How does an antibody grip a surface where greasy and charged side chains sit next to one another? The target, a DUF905 domain-containing protein from Enterobacterales, poses this problem across a site built from strands, loops and a helix. Covering its aromatic rings can pay, but burying its arginines and glutamates without partners carries a cost.

The target sequence is: MHTEPALSLPDGPFTRHQATSLTELYKNVAIEDDQGTHFRLVVRYNGTMVWRAWNFEPEAGRLLNCYITSYGIRKP

The starting antibody Fv is: VH: QVQLVQSGAEVKKPGASVKVSCKASGYTLIERRIHWVRQAPGQGLEWIGEFQIVINYINYNEKFKSKATMTVDTSTNTAYMELSSLRSEDTAVYYCASSPFGPGDTVELYWGQGTLVTVSS VL: DIQMTQSPSSLSASVGDRVTITCSASSSVFDVYWYQQKPGKAPKLLIYDNTNLQSGVPSRFSGSGSGTDYTFTISSLQPEDIATYYCQQVGTSYSTFGQGTKVEIK

Structures and binding outcomes here are all in silico predictions, with nothing measured. Numbering is sequential along each chain. Antibody residues are labelled heavy or light, and unlabelled residues belong to the target. Each variant is built from, and compared with, the best design so far, called the incumbent.

The first variant combines heavy R33N, heavy G102Q and light D49S. Heavy R33 rests against W51, heavy G102 grazes the strand from M49 to W51, and light D49 forms a salt bridge with R52. Predicted affinity falls, and the starting design stays. The model cannot place the variant reliably. Lost packing, a lost charge pair or crowding at the glycine could each be responsible.

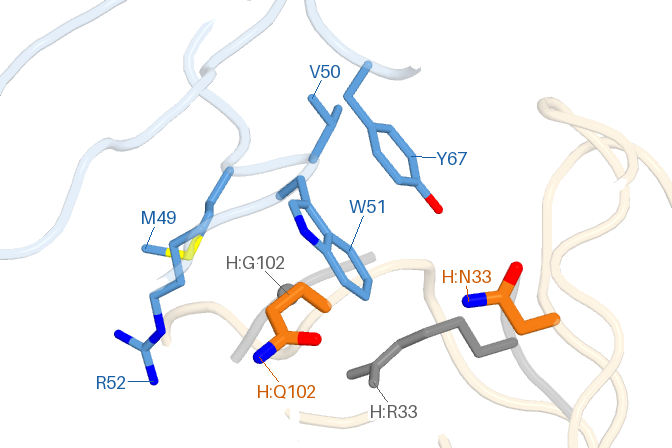
Heavy G102Q and heavy R33N near M49, V50, W51, R52 and Y67, with old side chains gray, new ones orange and target residues blue. In every panel, a dashed line is a polar contact in that particular model; the discussion ignores those that don't recur across predictions.

Heavy I53V trims a CDR-H2 residue that has no lasting contact with the target. Predicted affinity holds level, and the swap is not kept. Valine makes no contact either, so the missing methyl group seems to matter little.

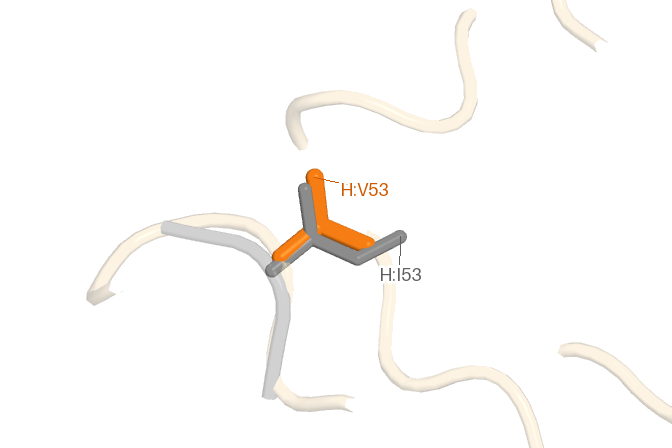
Heavy I53V, with no target residue near enough to draw.

Next door, heavy Q52Y replaces a glutamine that lies against W51 and hydrogen bonds to the helix residue Y67. Here predicted affinity drops. No dependable binding geometry emerges, perhaps because tyrosine is too large to fit between strand and helix while preserving that hydrogen bond.

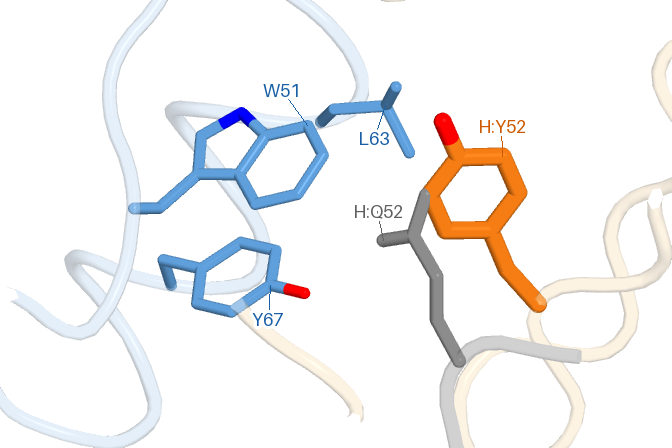
Heavy Q52Y beside W51, L63 and Y67.

Heavy G102D puts an acid where glycine skims M49, V50 and W51. The result is a fall in predicted affinity. Aspartate does pack against M49, but heavy V54 loses its contact with Y67. A charge suits this nonpolar stretch poorly, and any added side chain may nudge the antibody out of position.

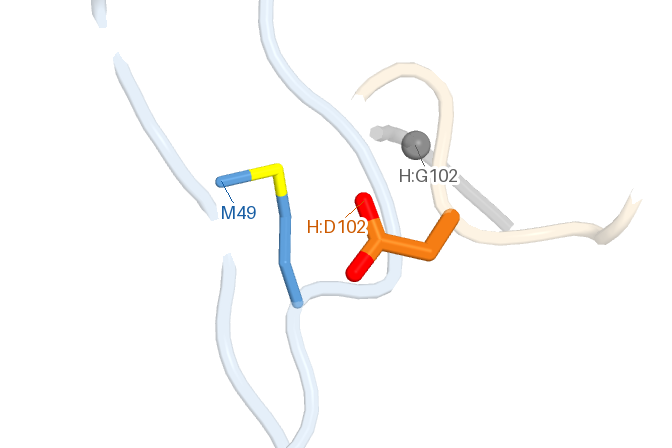
Heavy G102D next to M49.

Heavy Q52E, light F30K and light D31N come together. Heavy Q52 links W51 and Y67, light F30 lies against H38, W54 and F56, and light D31 pairs with R40 and R52 while hydrogen bonding to W54. Predicted affinity falls steeply, and the placement becomes uncertain. Plausibly, the light chain suffers from trading a ring for a positive charge and neutralizing an acid near the arginines, though no swap is isolated.

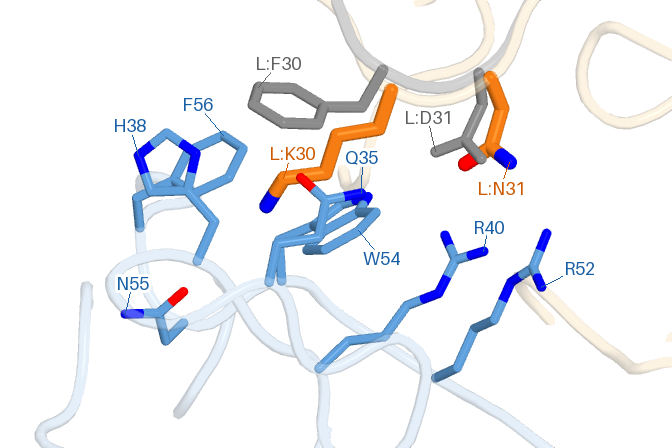
Light F30K and light D31N, overlaid on the incumbent's pose, near H38, R40, R52, W54 and F56.

Another variant carries heavy G102R, heavy P103R, light D31Y and light G91K. The glycines only brush the target, heavy G102 at M49 to W51 and light G91 at E57. Heavy P103 sits against R52, and light D31 pairs with R40 and R52. A large fall in predicted affinity follows, with no trustworthy model of the complex. Adding bulky cations while removing an acid probably clashes with this arginine-bearing face.

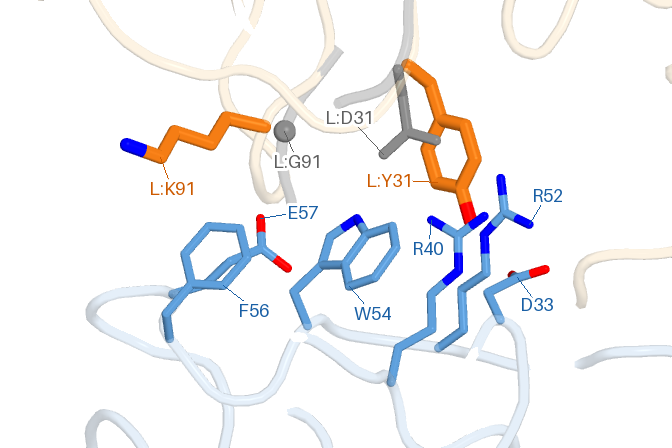
Light D31Y and light G91K, overlaid on the incumbent's pose, near R40, R52, W54, F56 and E57.

Now consider heavy R32Y, heavy F101W and light G91S. Heavy R32 has no stable contact, heavy F101 leans on V50 and Y71, and light G91 grazes E57. Predicted affinity rises, and this variant becomes the incumbent. Each new residue engages the target much as its predecessor did, while the unchanged heavy D105 gains a salt bridge with R44. The larger indole may reseat CDR-H3, but the credit belongs to the swaps as a group.

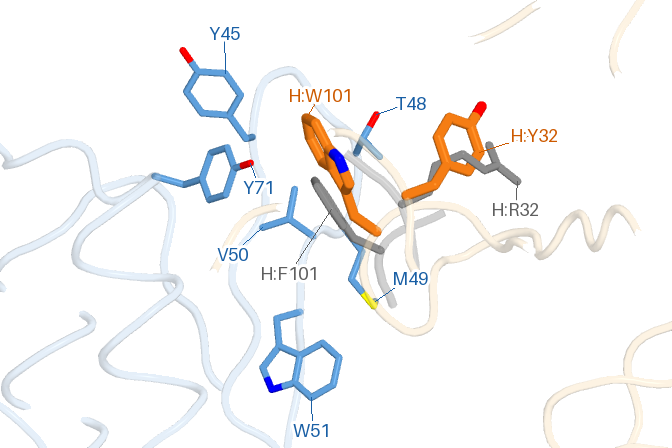
Heavy F101W and heavy R32Y, shown with Y45, M49, V50, W51 and Y71.

Light D31E lengthens the acid that pairs with R40 and R52 by one methylene. This lowers predicted affinity. Glutamate keeps R52 but loses R40, and light T92 slips off A53. Charge alone is evidently insufficient, and the shorter aspartate probably holds its carboxylate where both arginines can reach it.

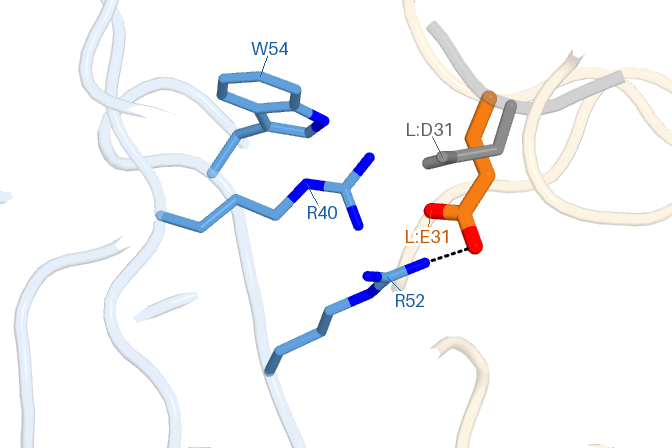
Light D31E with R40, R52 and W54.

The next variant has heavy Q52E, I55F, W101L and P103M. In that order, the old residues contact W51 and Y67, C66 and Y67, V50 and Y71, and W51 and R52. Predicted affinity declines. Phenylalanine preserves the helix packing, but the other replacements only graze the target. Heavy V54 also leaves Y71, heavy Y57 loses its hydrogen bond to E59, and light D31 parts from R52. The interface seems to loosen broadly, with no single swap identifiable as the cause.

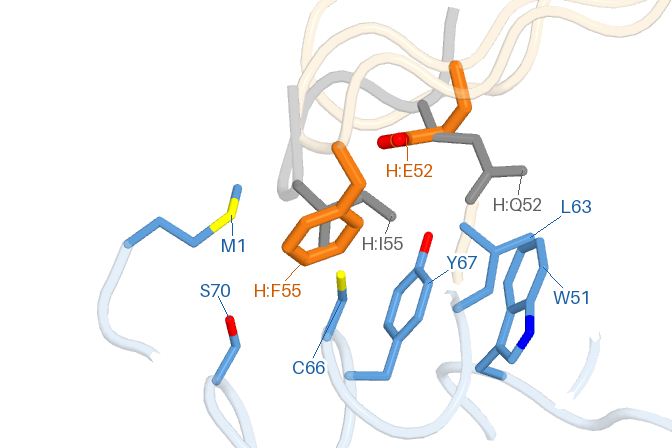
Heavy I55F and heavy Q52E near W51, L63, C66, Y67 and S70.

Heavy G104S, heavy D105G and light D49Y alter a glycine that brushes M49 and the acids paired with R44 and R52, respectively. Again predicted affinity falls. Serine skims G47, the new glycine skims M49, and tyrosine lies against R52. Heavy W101 gains M49, but heavy Y57 loses its bond to E59 and heavy P103 leaves R52. The added packing probably cannot repay the missing salt bridges.

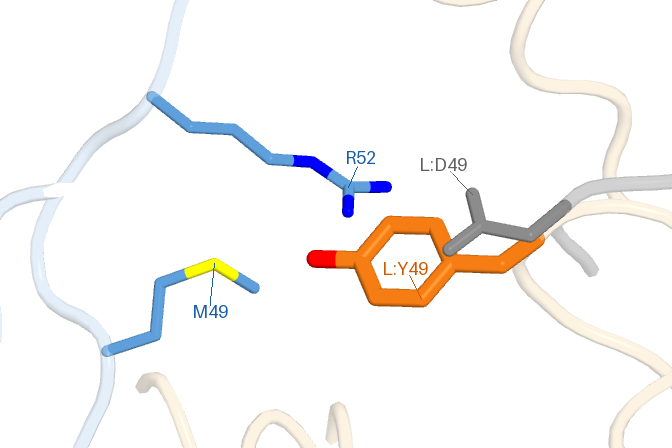
Light D49Y beside M49 and R52.

Light S93D changes a serine that has no persistent contact in the incumbent. Predicted affinity goes down. The aspartate comes just within reach of E59 and L63, while the heavy Y57 bond to E59 and the heavy P103 contact with R52 disappear. Repulsion from E59 is a likely cause, so even an apparently idle position has neighbours to respect.

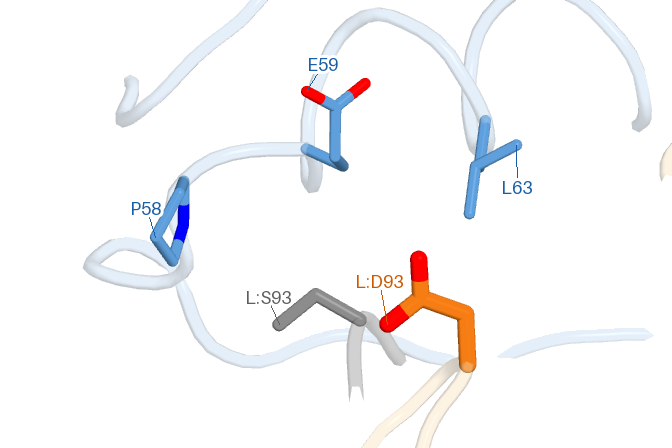
Light S93D near P58, E59 and L63.

Heavy D105N is then combined with light F30D, S91L and T92M. Heavy D105 pairs with R44, light F30 covers H38, W54 and F56, and light S91 brushes E57. Light T92 nestles against W51, A53 and E57, hydrogen bonding to the last both through backbone and otherwise. Predicted affinity falls sharply, and the model finds no convincing arrangement. A charge, a ring and a hydroxyl vanish together, so the likely damage cannot be apportioned.

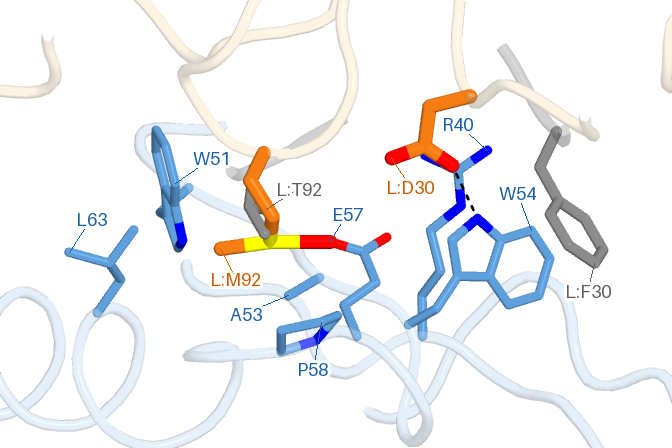
Light T92M and light F30D, shown with R40, W51, A53, W54, E57 and L63.

Heavy Q52H revisits the glutamine that touches W51 and hydrogen bonds to Y67. Predicted affinity rises, making this the new incumbent. Histidine keeps both interactions, and heavy W101 gains packing with M49 and W51, although heavy P103 lets go of R52. Imidazole is smaller than the tyrosine ring and, unlike glutamate, can donate a hydrogen bond. It may fill the space well while retaining glutamine's polar role.

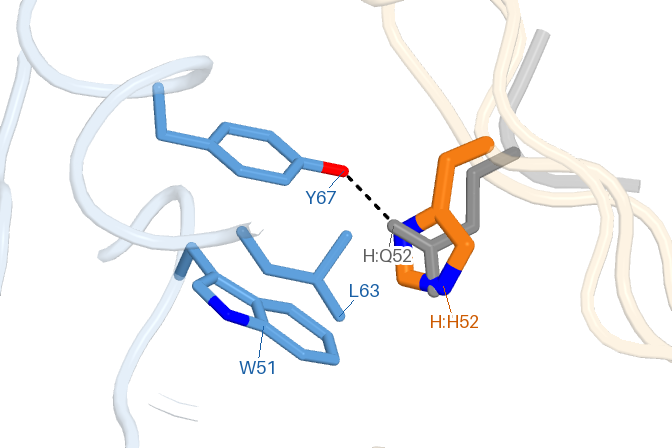
Heavy Q52H beside W51, L63 and Y67.

Heavy I53V returns with heavy S99T, P100R and V107I, all at positions lacking a stable target contact. Predicted affinity climbs, and all four swaps are carried forward. None of the new residues engages the target steadily, so contacts do not explain the gain. Since heavy I53V was neutral by itself earlier, a change in the shape or flexibility of CDR-H3 is a reasonable guess.

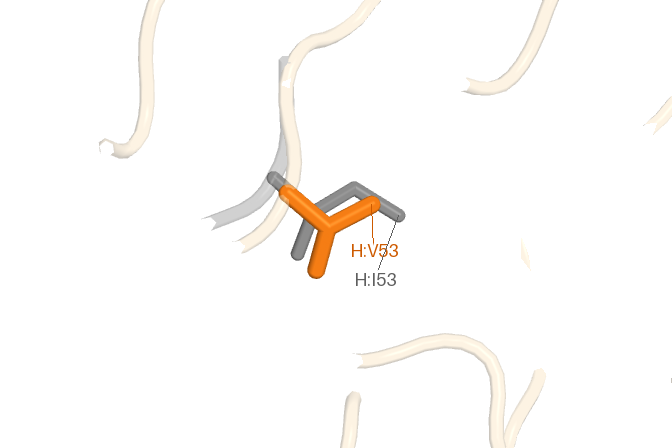
Heavy I53V in this combination, with no target residue close enough to show.

Heavy N56R, heavy W101F and light F30Y follow. Heavy N56 has no regular partner, heavy W101 now spans M49 to R52, and light F30 covers H38, W54 and F56. Predicted affinity is about unchanged, so the incumbent stays. Arginine finds no partner, phenylalanine covers the same strand, and tyrosine keeps W54 and F56 but not H38. Both aromatic positions seem to tolerate a related ring, though opposing effects could cancel.

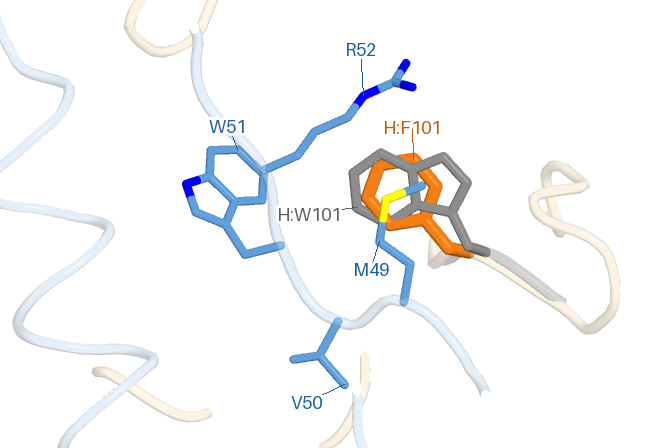
Heavy W101F against M49, V50, W51 and R52.

Heavy D105Y replaces an aspartate that pairs with R44 and touches M49, but also lies near the like-charged E32. Predicted affinity falls, and the swap is dropped. Tyrosine hydrogen bonds to E32 and R44 and packs against R44 and M49. Although these contacts look attractive, the salt bridge is apparently worth more than they and the relieved repulsion together.

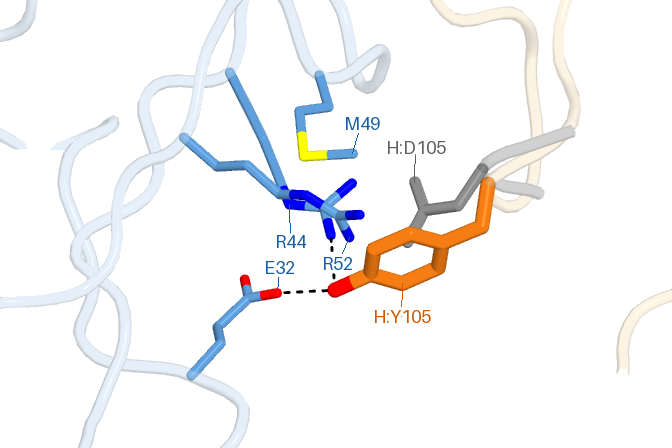
Heavy D105Y among E32, R44, M49 and R52.

The best design overall carries heavy R32Y, Q52H, I53V, S99T, P100R, F101W and V107I, together with light G91S. Its predicted affinity is far above that of the start, and its interface is modelled with confidence.

Its sequence is: VH: QVQLVQSGAEVKKPGASVKVSCKASGYTLIEYRIHWVRQAPGQGLEWIGEFHVVINYINYNEKFKSKATMTVDTSTNTAYMELSSLRSEDTAVYYCASTRWGPGDTIELYWGQGTLVTVSS VL: DIQMTQSPSSLSASVGDRVTITCSASSSVFDVYWYQQKPGKAPKLLIYDNTNLQSGVPSRFSGSGSGTDYTFTISSLQPEDIATYYCQQVSTSYSTFGQGTKVEIK

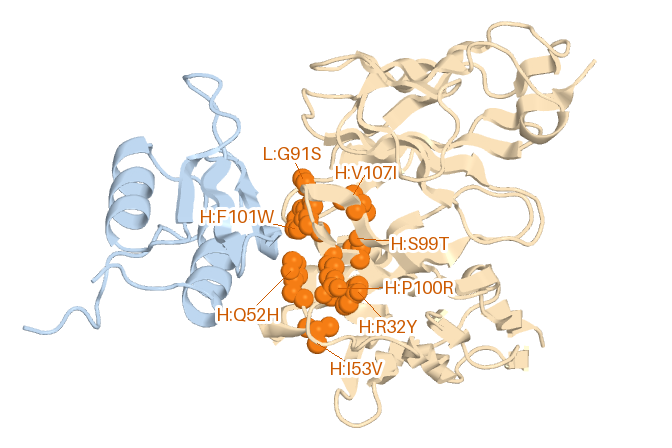
The whole final complex, with the target pale blue, the antibody pale orange and side chains that differ from the start as orange spheres.

What does this target want? The predictions favor acids facing its arginines: light D31 for R40 and R52, light D49 for R52, and heavy D105 for R44. Single swaps support aspartate at light 31 and heavy 105, whereas light 49 changes only in combinations. They also favor aromatic rings at heavy 101, over the M49 to R52 strand, and at light 30, over W54 and F56. Between W51 and Y67, a compact hydrogen-bonding residue at heavy 52 fares well, with histidine the best of those tried.

Around this core, the modelled interface keeps heavy R33 on W51, nonpolar heavy V54 and I55 on the helix, heavy Y57 bonded to E59, and light T92 bonded to E57. The predictions argue against tyrosine at heavy 52, a longer acid at light 31, aspartate at heavy 102 or light 93, and, more tentatively, added positive charge facing the arginines. They leave room for gains at CDR-H3 positions that make no steady contact with the target.